The starting design was an antibody Fv that sat across a mostly helical face of a bacterial HxlR family transcriptional regulator, using both its heavy chain (HC) and light chain (LC).

Target: MKRMPTSCPAEITLHVIGERWKVVIPWFLLQKTMRFSDLLHSMNGITQKMLTQQLKELERDRIVHRTVYPQVPPKVEYSLTPLGRSLEPIVEAMHRWGD

Starting design: VH: EVQLVESGGGLVQPGGSLRLSCAASGFTFSNYAMNWVRQAPGKGLEWVGEIEDSIGRYTTHYAESVKGRFTISRDDSKNSLYLQMNSLKTEDTAVYYCARLPDYDPYIFGGDYEMPPWGQGTTVTVSS VL: DIVMTQTPLSLSVTPGQPASISCKSSQSLRFGGDATFLNWVLQKPGQSPQRLIYEVSNRDSGVPDRFSGSGSGTDFTLKISRVEAEDVGVYYCMQDLILYTFGQGTKLEIK

Numbering is sequential along each chain; antibody residues carry HC or LC, and all others are the target's. CDR-H2 lay against Ser37, His41 and Gln48, while CDR-H3 reached from Phe36 and Thr52 to the strand residues Arg66 and Tyr78. CDR-L1 followed the helix from Lys49 to Arg60, and CDR-L3 also met Lys49. All structures and binding effects here were computed, and none was tested experimentally.

The first mutant, HC p.Ile55Gln, changed a CDR-H2 residue that rested on Ser37 and hydrogen-bonded to His41 through its backbone. It was predicted to bind about as well as the start, which stayed the baseline. The glutamine kept those contacts and reached Phe36, but the pose shifted and HC Asp105 lost its salt bridge to Lys56, so gains and losses may have cancelled.

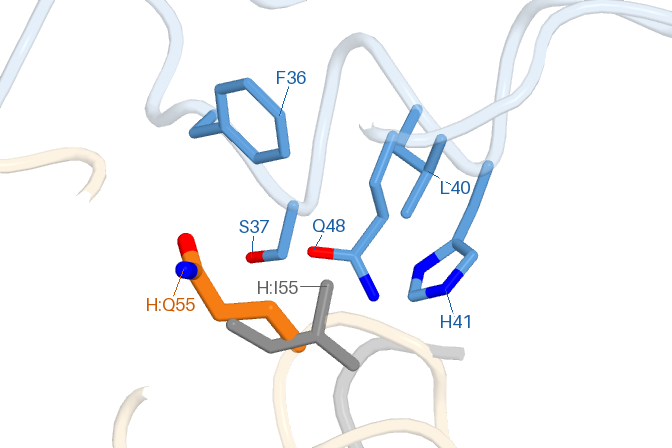
HC p.Ile55Gln, with the old side chain gray, the new one orange, and target residues Phe36, Ser37, Leu40, His41 and Gln48 blue. Each close-up shows one of several predicted models, with close polar atoms joined by dashes; the description keeps to bonds found in a majority of the models.

In CDR-L1, LC p.Gly32Lys replaced a glycine that grazed Glu19, Gln54 and Glu57. This mutant was predicted to bind far more weakly. No reliable pose emerged; perhaps the loop needed glycine's small size or backbone freedom.

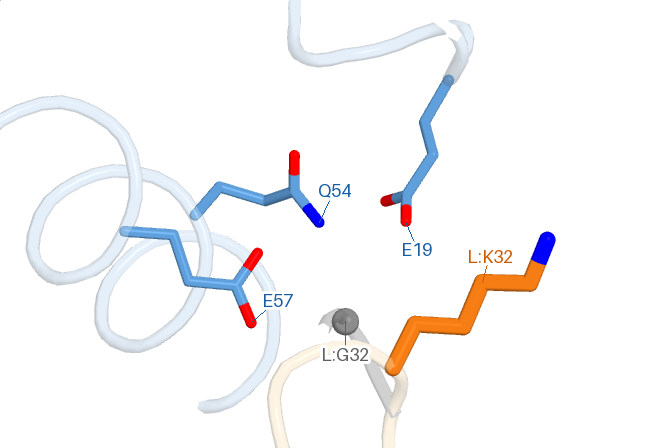
LC p.Gly32Lys beside Glu19, Gln54 and Glu57.

LC p.Phe37Gln exchanged a CDR-L1 ring lying against Lys49 for an amide. Predicted binding was far worse, and the antibody could not be placed with confidence. An aromatic face can cover a lysine's hydrocarbon stem, which glutamine probably did poorly.

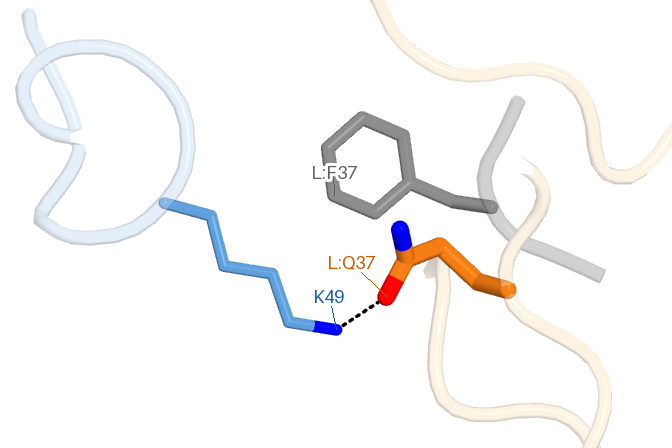
LC p.Phe37Gln beside Lys49.

LC p.Gly32Tyr put an aromatic ring on the glycine near Glu19, Gln54 and Glu57. It was predicted to bind worse, with no dependable pose. Since tyrosine and lysine both hurt, bulk or loop geometry seemed a likelier cause than charge.

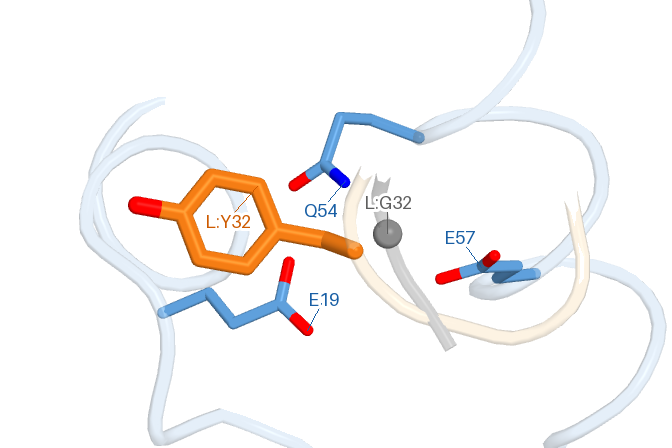
LC p.Gly32Tyr laid onto the earlier design's pose, with Glu19, Gln54 and Glu57.

HC p.Tyr107Lys changed a CDR-H3 tyrosine that nestled among Leu55, Lys56, Glu59, Arg66 and Tyr78, with hydrogen bonds from both side chain and backbone. Predicted binding was about the same, and the change was not kept. The lysine found no stable partner, and neighboring links to Lys56 and Arg66 disappeared, while the LC Gly33 backbone gained a hydrogen bond to Glu19. The contacts did not explain why so much could be given up.

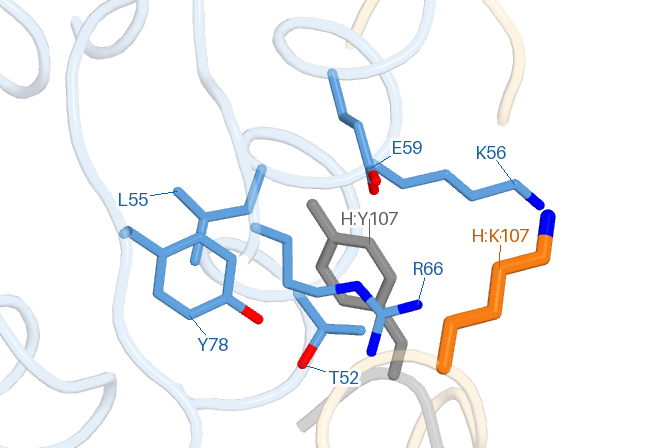
HC p.Tyr107Lys among Thr52, Leu55, Lys56, Glu59, Arg66 and Tyr78.

LC p.Phe31His altered the CDR-L1 ring that lay over Met50, Gln53 and Gln54. The mutant was predicted to bind more weakly, and its placement was uncertain. A smaller, more polar ring probably covered that patch less well.

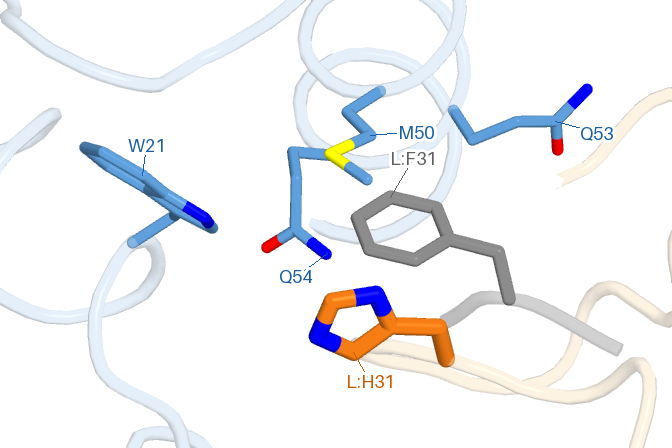
LC p.Phe31His with Trp21, Met50, Gln53 and Gln54.

HC p.Asp53Asn neutralized a CDR-H2 aspartate that hydrogen-bonded to Gln48. This mutant was predicted to bind more tightly and became the baseline. The bond survived, HC Tyr104 settled against Gln48 and Lys49, and LC Phe37 reached Gln53, although CDR-H3 lost polar links, including the Lys56 salt bridge. An amide is cheaper to remove from water than a carboxylate, which may have helped beside a neutral partner.

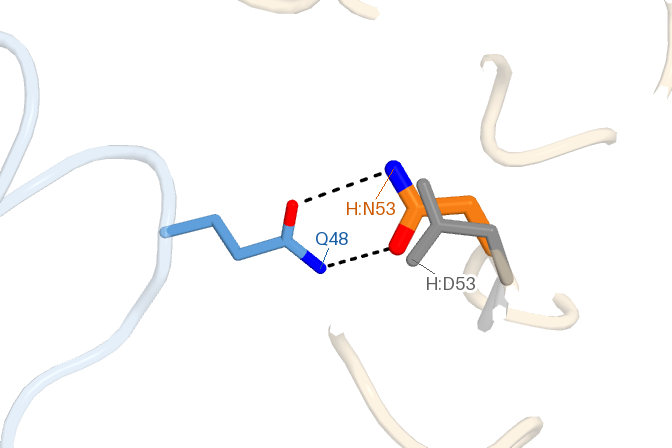
HC p.Asp53Asn beside Gln48.

On that background, LC p.Phe31Tyr added a hydroxyl to the ring covering Met50, Gln53 and Gln54. Weaker binding was predicted. The tyrosine hydrogen-bonded to Trp21 and kept Met50 but left the glutamines, suggesting that accommodating the hydroxyl unseated the ring.

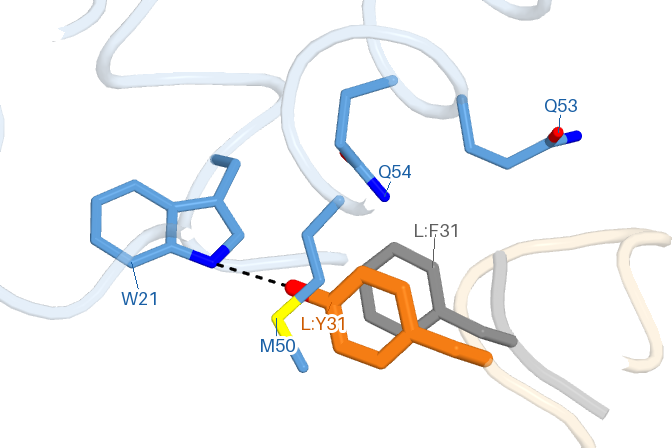
LC p.Phe31Tyr with Trp21, Met50, Gln53 and Gln54.

HC p.Arg57Asn shortened a CDR-H2 side chain that leaned on His41 and hydrogen-bonded to it. Predicted binding hardly moved, and the baseline stood. Asparagine only brushed His41, so the arginine's contact was probably worth little.

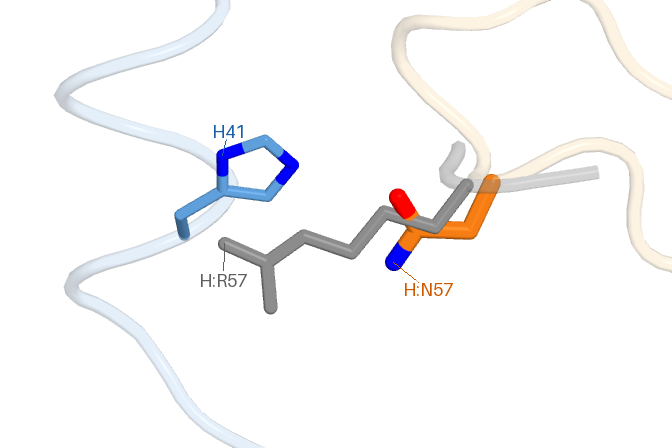
HC p.Arg57Asn beside His41.

LC p.Gly32Lys was then tried with HC Asn53 present, the glycine still skimming Glu19, Gln54 and Glu57. It was predicted to bind worse. The lysine lay against Glu19 and its backbone bonded to Gln54, but the LC Gly33 hydrogen bond to Glu57 and an LC Asp96 salt bridge to Lys49 were lost. A side chain here apparently disturbed how the light chain sat.

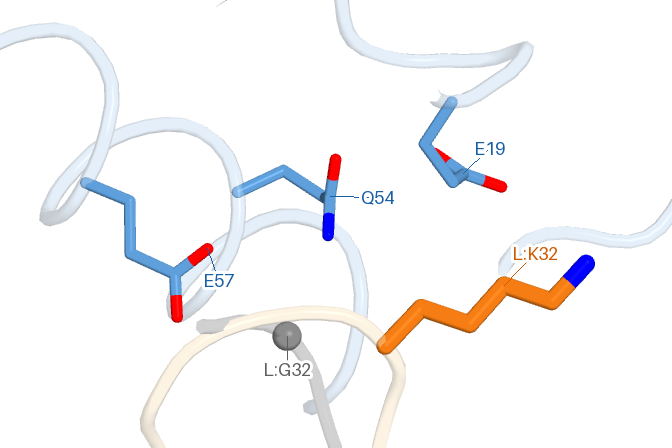
LC p.Gly32Lys with Glu19, Gln54 and Glu57.

In CDR-L3, LC p.Tyr100Arg replaced a tyrosine that, in this baseline, touched Lys49 only lightly. The mutant was predicted to bind more weakly. Arginine brought positive charge close to Lys49, making repulsion the likely cause, and HC Tyr104 lost its contact with that lysine.

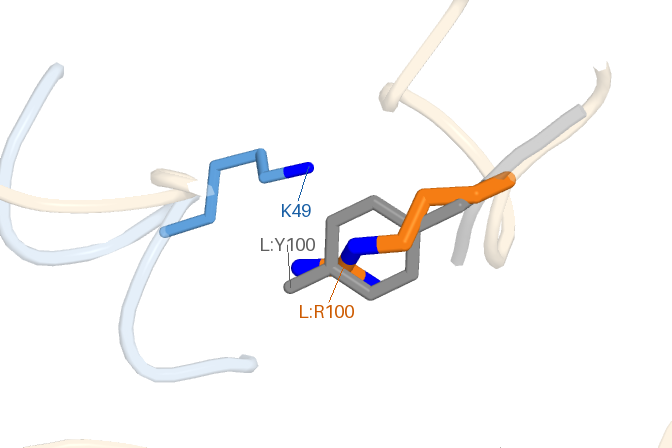
LC p.Tyr100Arg beside Lys49.

LC p.Gly33Arg added a long side chain where CDR-L1 had offered only a backbone hydrogen bond to Glu57. Predicted to bind better, it was carried forward. The arginine kept that bond, added a backbone bond to Glu19, lay along His15 while bonding to its backbone, and formed a salt bridge with Asp61. These gains apparently outweighed the nearby positive charges of Lys22 and Arg60.

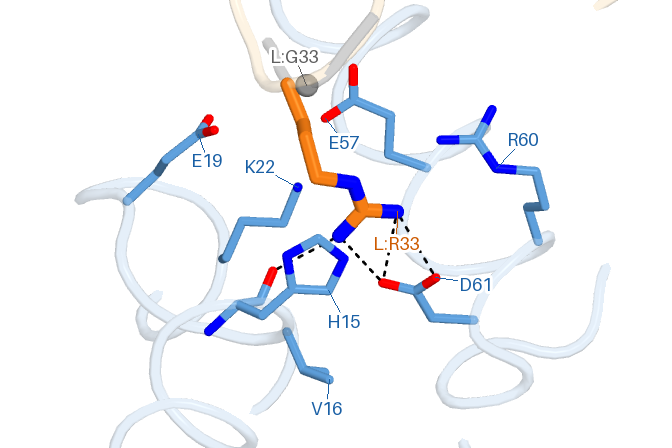
LC p.Gly33Arg among His15, Val16, Glu19, Lys22, Glu57, Arg60 and Asp61.

HC p.Gly56Pro stiffened CDR-H2 at a glycine in marginal contact with Gln48. Against the new baseline, it was predicted to bind worse. Proline reached Leu40, but HC Asn53 lost its hydrogen bond to Gln48, possibly because the constrained backbone reshaped the loop.

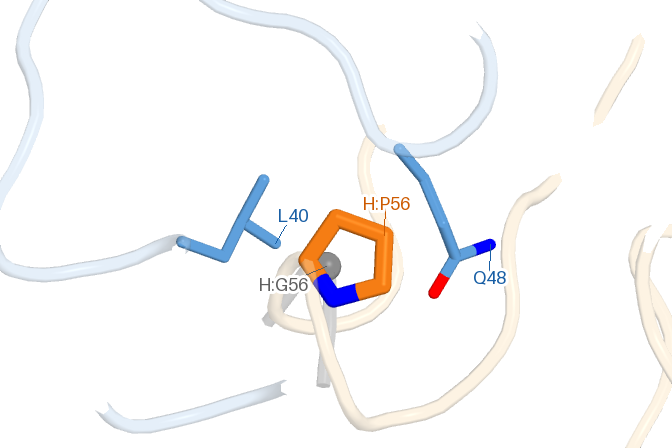
HC p.Gly56Pro with Leu40 and Gln48.

LC p.Phe31His came up again, now alongside LC Arg33, with the phenylalanine still over Met50, Gln53 and Gln54. Once more the prediction was weaker binding. Histidine stayed against Met50 and Gln53 and hydrogen-bonded to Gln54 and the Met50 backbone, while LC Arg33 lost its bond to Glu19. As with tyrosine, new polar bonds seemed a poor trade for phenylalanine's nonpolar fit.

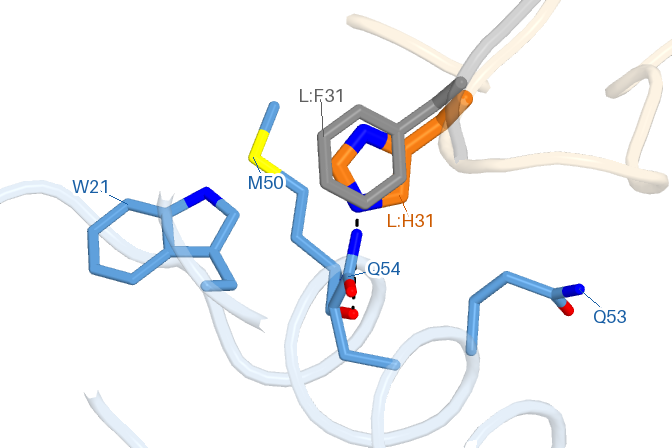
LC p.Phe31His beside Trp21, Met50, Gln53 and Gln54.

HC p.Tyr104Asn swapped a CDR-H3 ring spanning Gln48, Lys49 and Thr52 for a short amide. It was predicted to bind about equally well and was not retained. Asparagine hydrogen-bonded to Gln48, and HC Ile55 closed onto the same residue, which may have compensated for the ring.

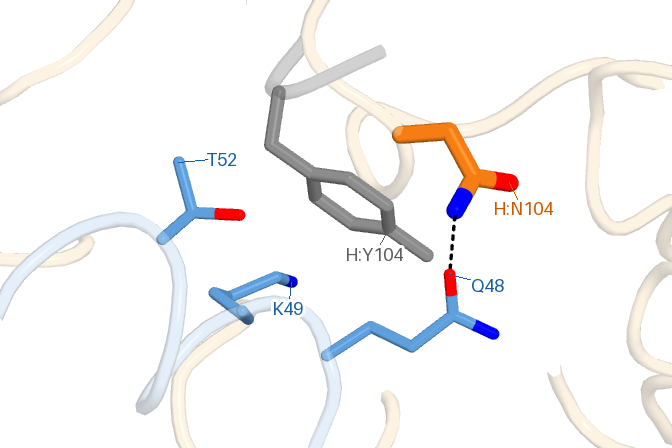
HC p.Tyr104Asn with Gln48, Lys49 and Thr52.

Next door, HC p.Asp105Phe replaced an aspartate that no longer paired with Lys56 and merely grazed Gln48. The mutant was predicted to bind more tightly and became the baseline. Both the new ring and HC Ile55 pressed against Gln48, so the benefit plausibly came from exchanging an idle charge for close packing.

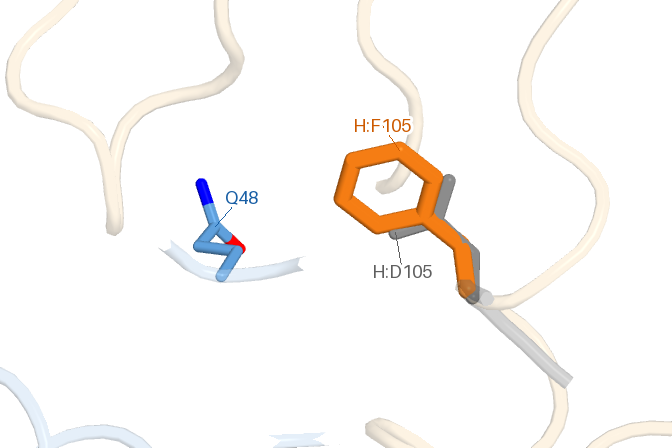
HC p.Asp105Phe beside Gln48.

HC p.Ile108Lys put a charge at the CDR-H3 position that rested on Phe36. It was predicted to bind far more weakly. The lysine left Phe36 and scarcely reached Arg66, and the loop's contacts rearranged: HC Pro106 took up Phe36, while HC Tyr107 came off Thr52 and Leu55. The isoleucine had probably served as a hydrophobic anchor.

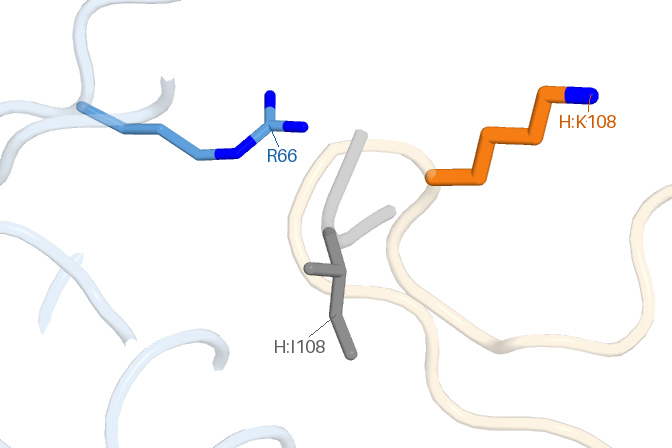
HC p.Ile108Lys near Arg66, with the old binder laid onto the new pose.

HC p.Asn53Leu replaced the amide bonded to Gln48 with a nonpolar group of similar size. Predicted binding was worse. Leucine made only glancing contact with Gln48, and although HC Glu52 picked up a bond to it and HC Ile55 reached Leu40, these apparently did not make up the loss.

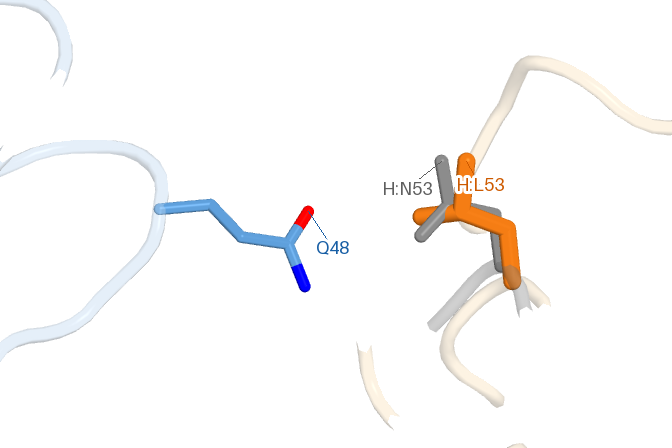
HC p.Asn53Leu beside Gln48.

The best design overall carried HC p.Asp53Asn + HC p.Asp105Phe + LC p.Gly33Arg. It was predicted to bind far more tightly than the start, with a confidently modeled interface.

Final design: VH: EVQLVESGGGLVQPGGSLRLSCAASGFTFSNYAMNWVRQAPGKGLEWVGEIENSIGRYTTHYAESVKGRFTISRDDSKNSLYLQMNSLKTEDTAVYYCARLPDYFPYIFGGDYEMPPWGQGTTVTVSS VL: DIVMTQTPLSLSVTPGQPASISCKSSQSLRFGRDATFLNWVLQKPGQSPQRLIYEVSNRDSGVPDRFSGSGSGTDFTLKISRVEAEDVGVYYCMQDLILYTFGQGTKLEIK

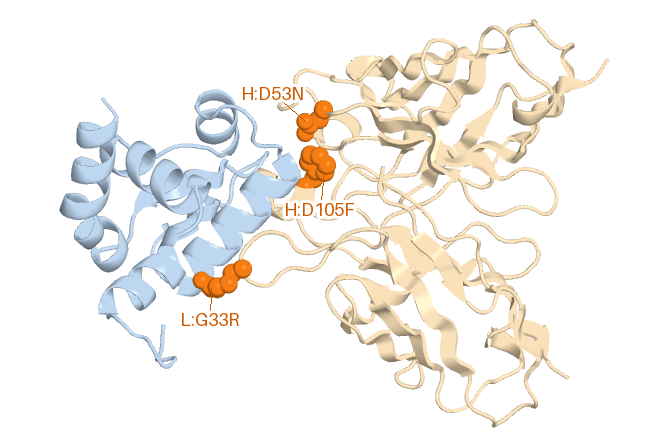
The whole final complex, with the target pale blue, the binder pale orange, and side chains that differ from the start as orange spheres.

Taken together, the predictions favored neutral side chains around the target's Gln48: a hydrogen-bonding amide at HC 53 and an aromatic ring at HC 105. They also favored nonpolar anchors, with HC Ile108 on Phe36, LC Phe31 over Met50, Gln53 and Gln54, and LC Phe37 against Lys49 and Gln53. Added charge paid off at LC 33, where arginine could reach Asp61 and His15. HC 55, 57, 104 and 107 each tolerated the one substitution tried, so extensive contact did not necessarily mark an essential residue. The predictions argued against making the anchors polar, placing positive charge beside Lys49, putting a large side chain on LC Gly32, or replacing HC Gly56 with proline.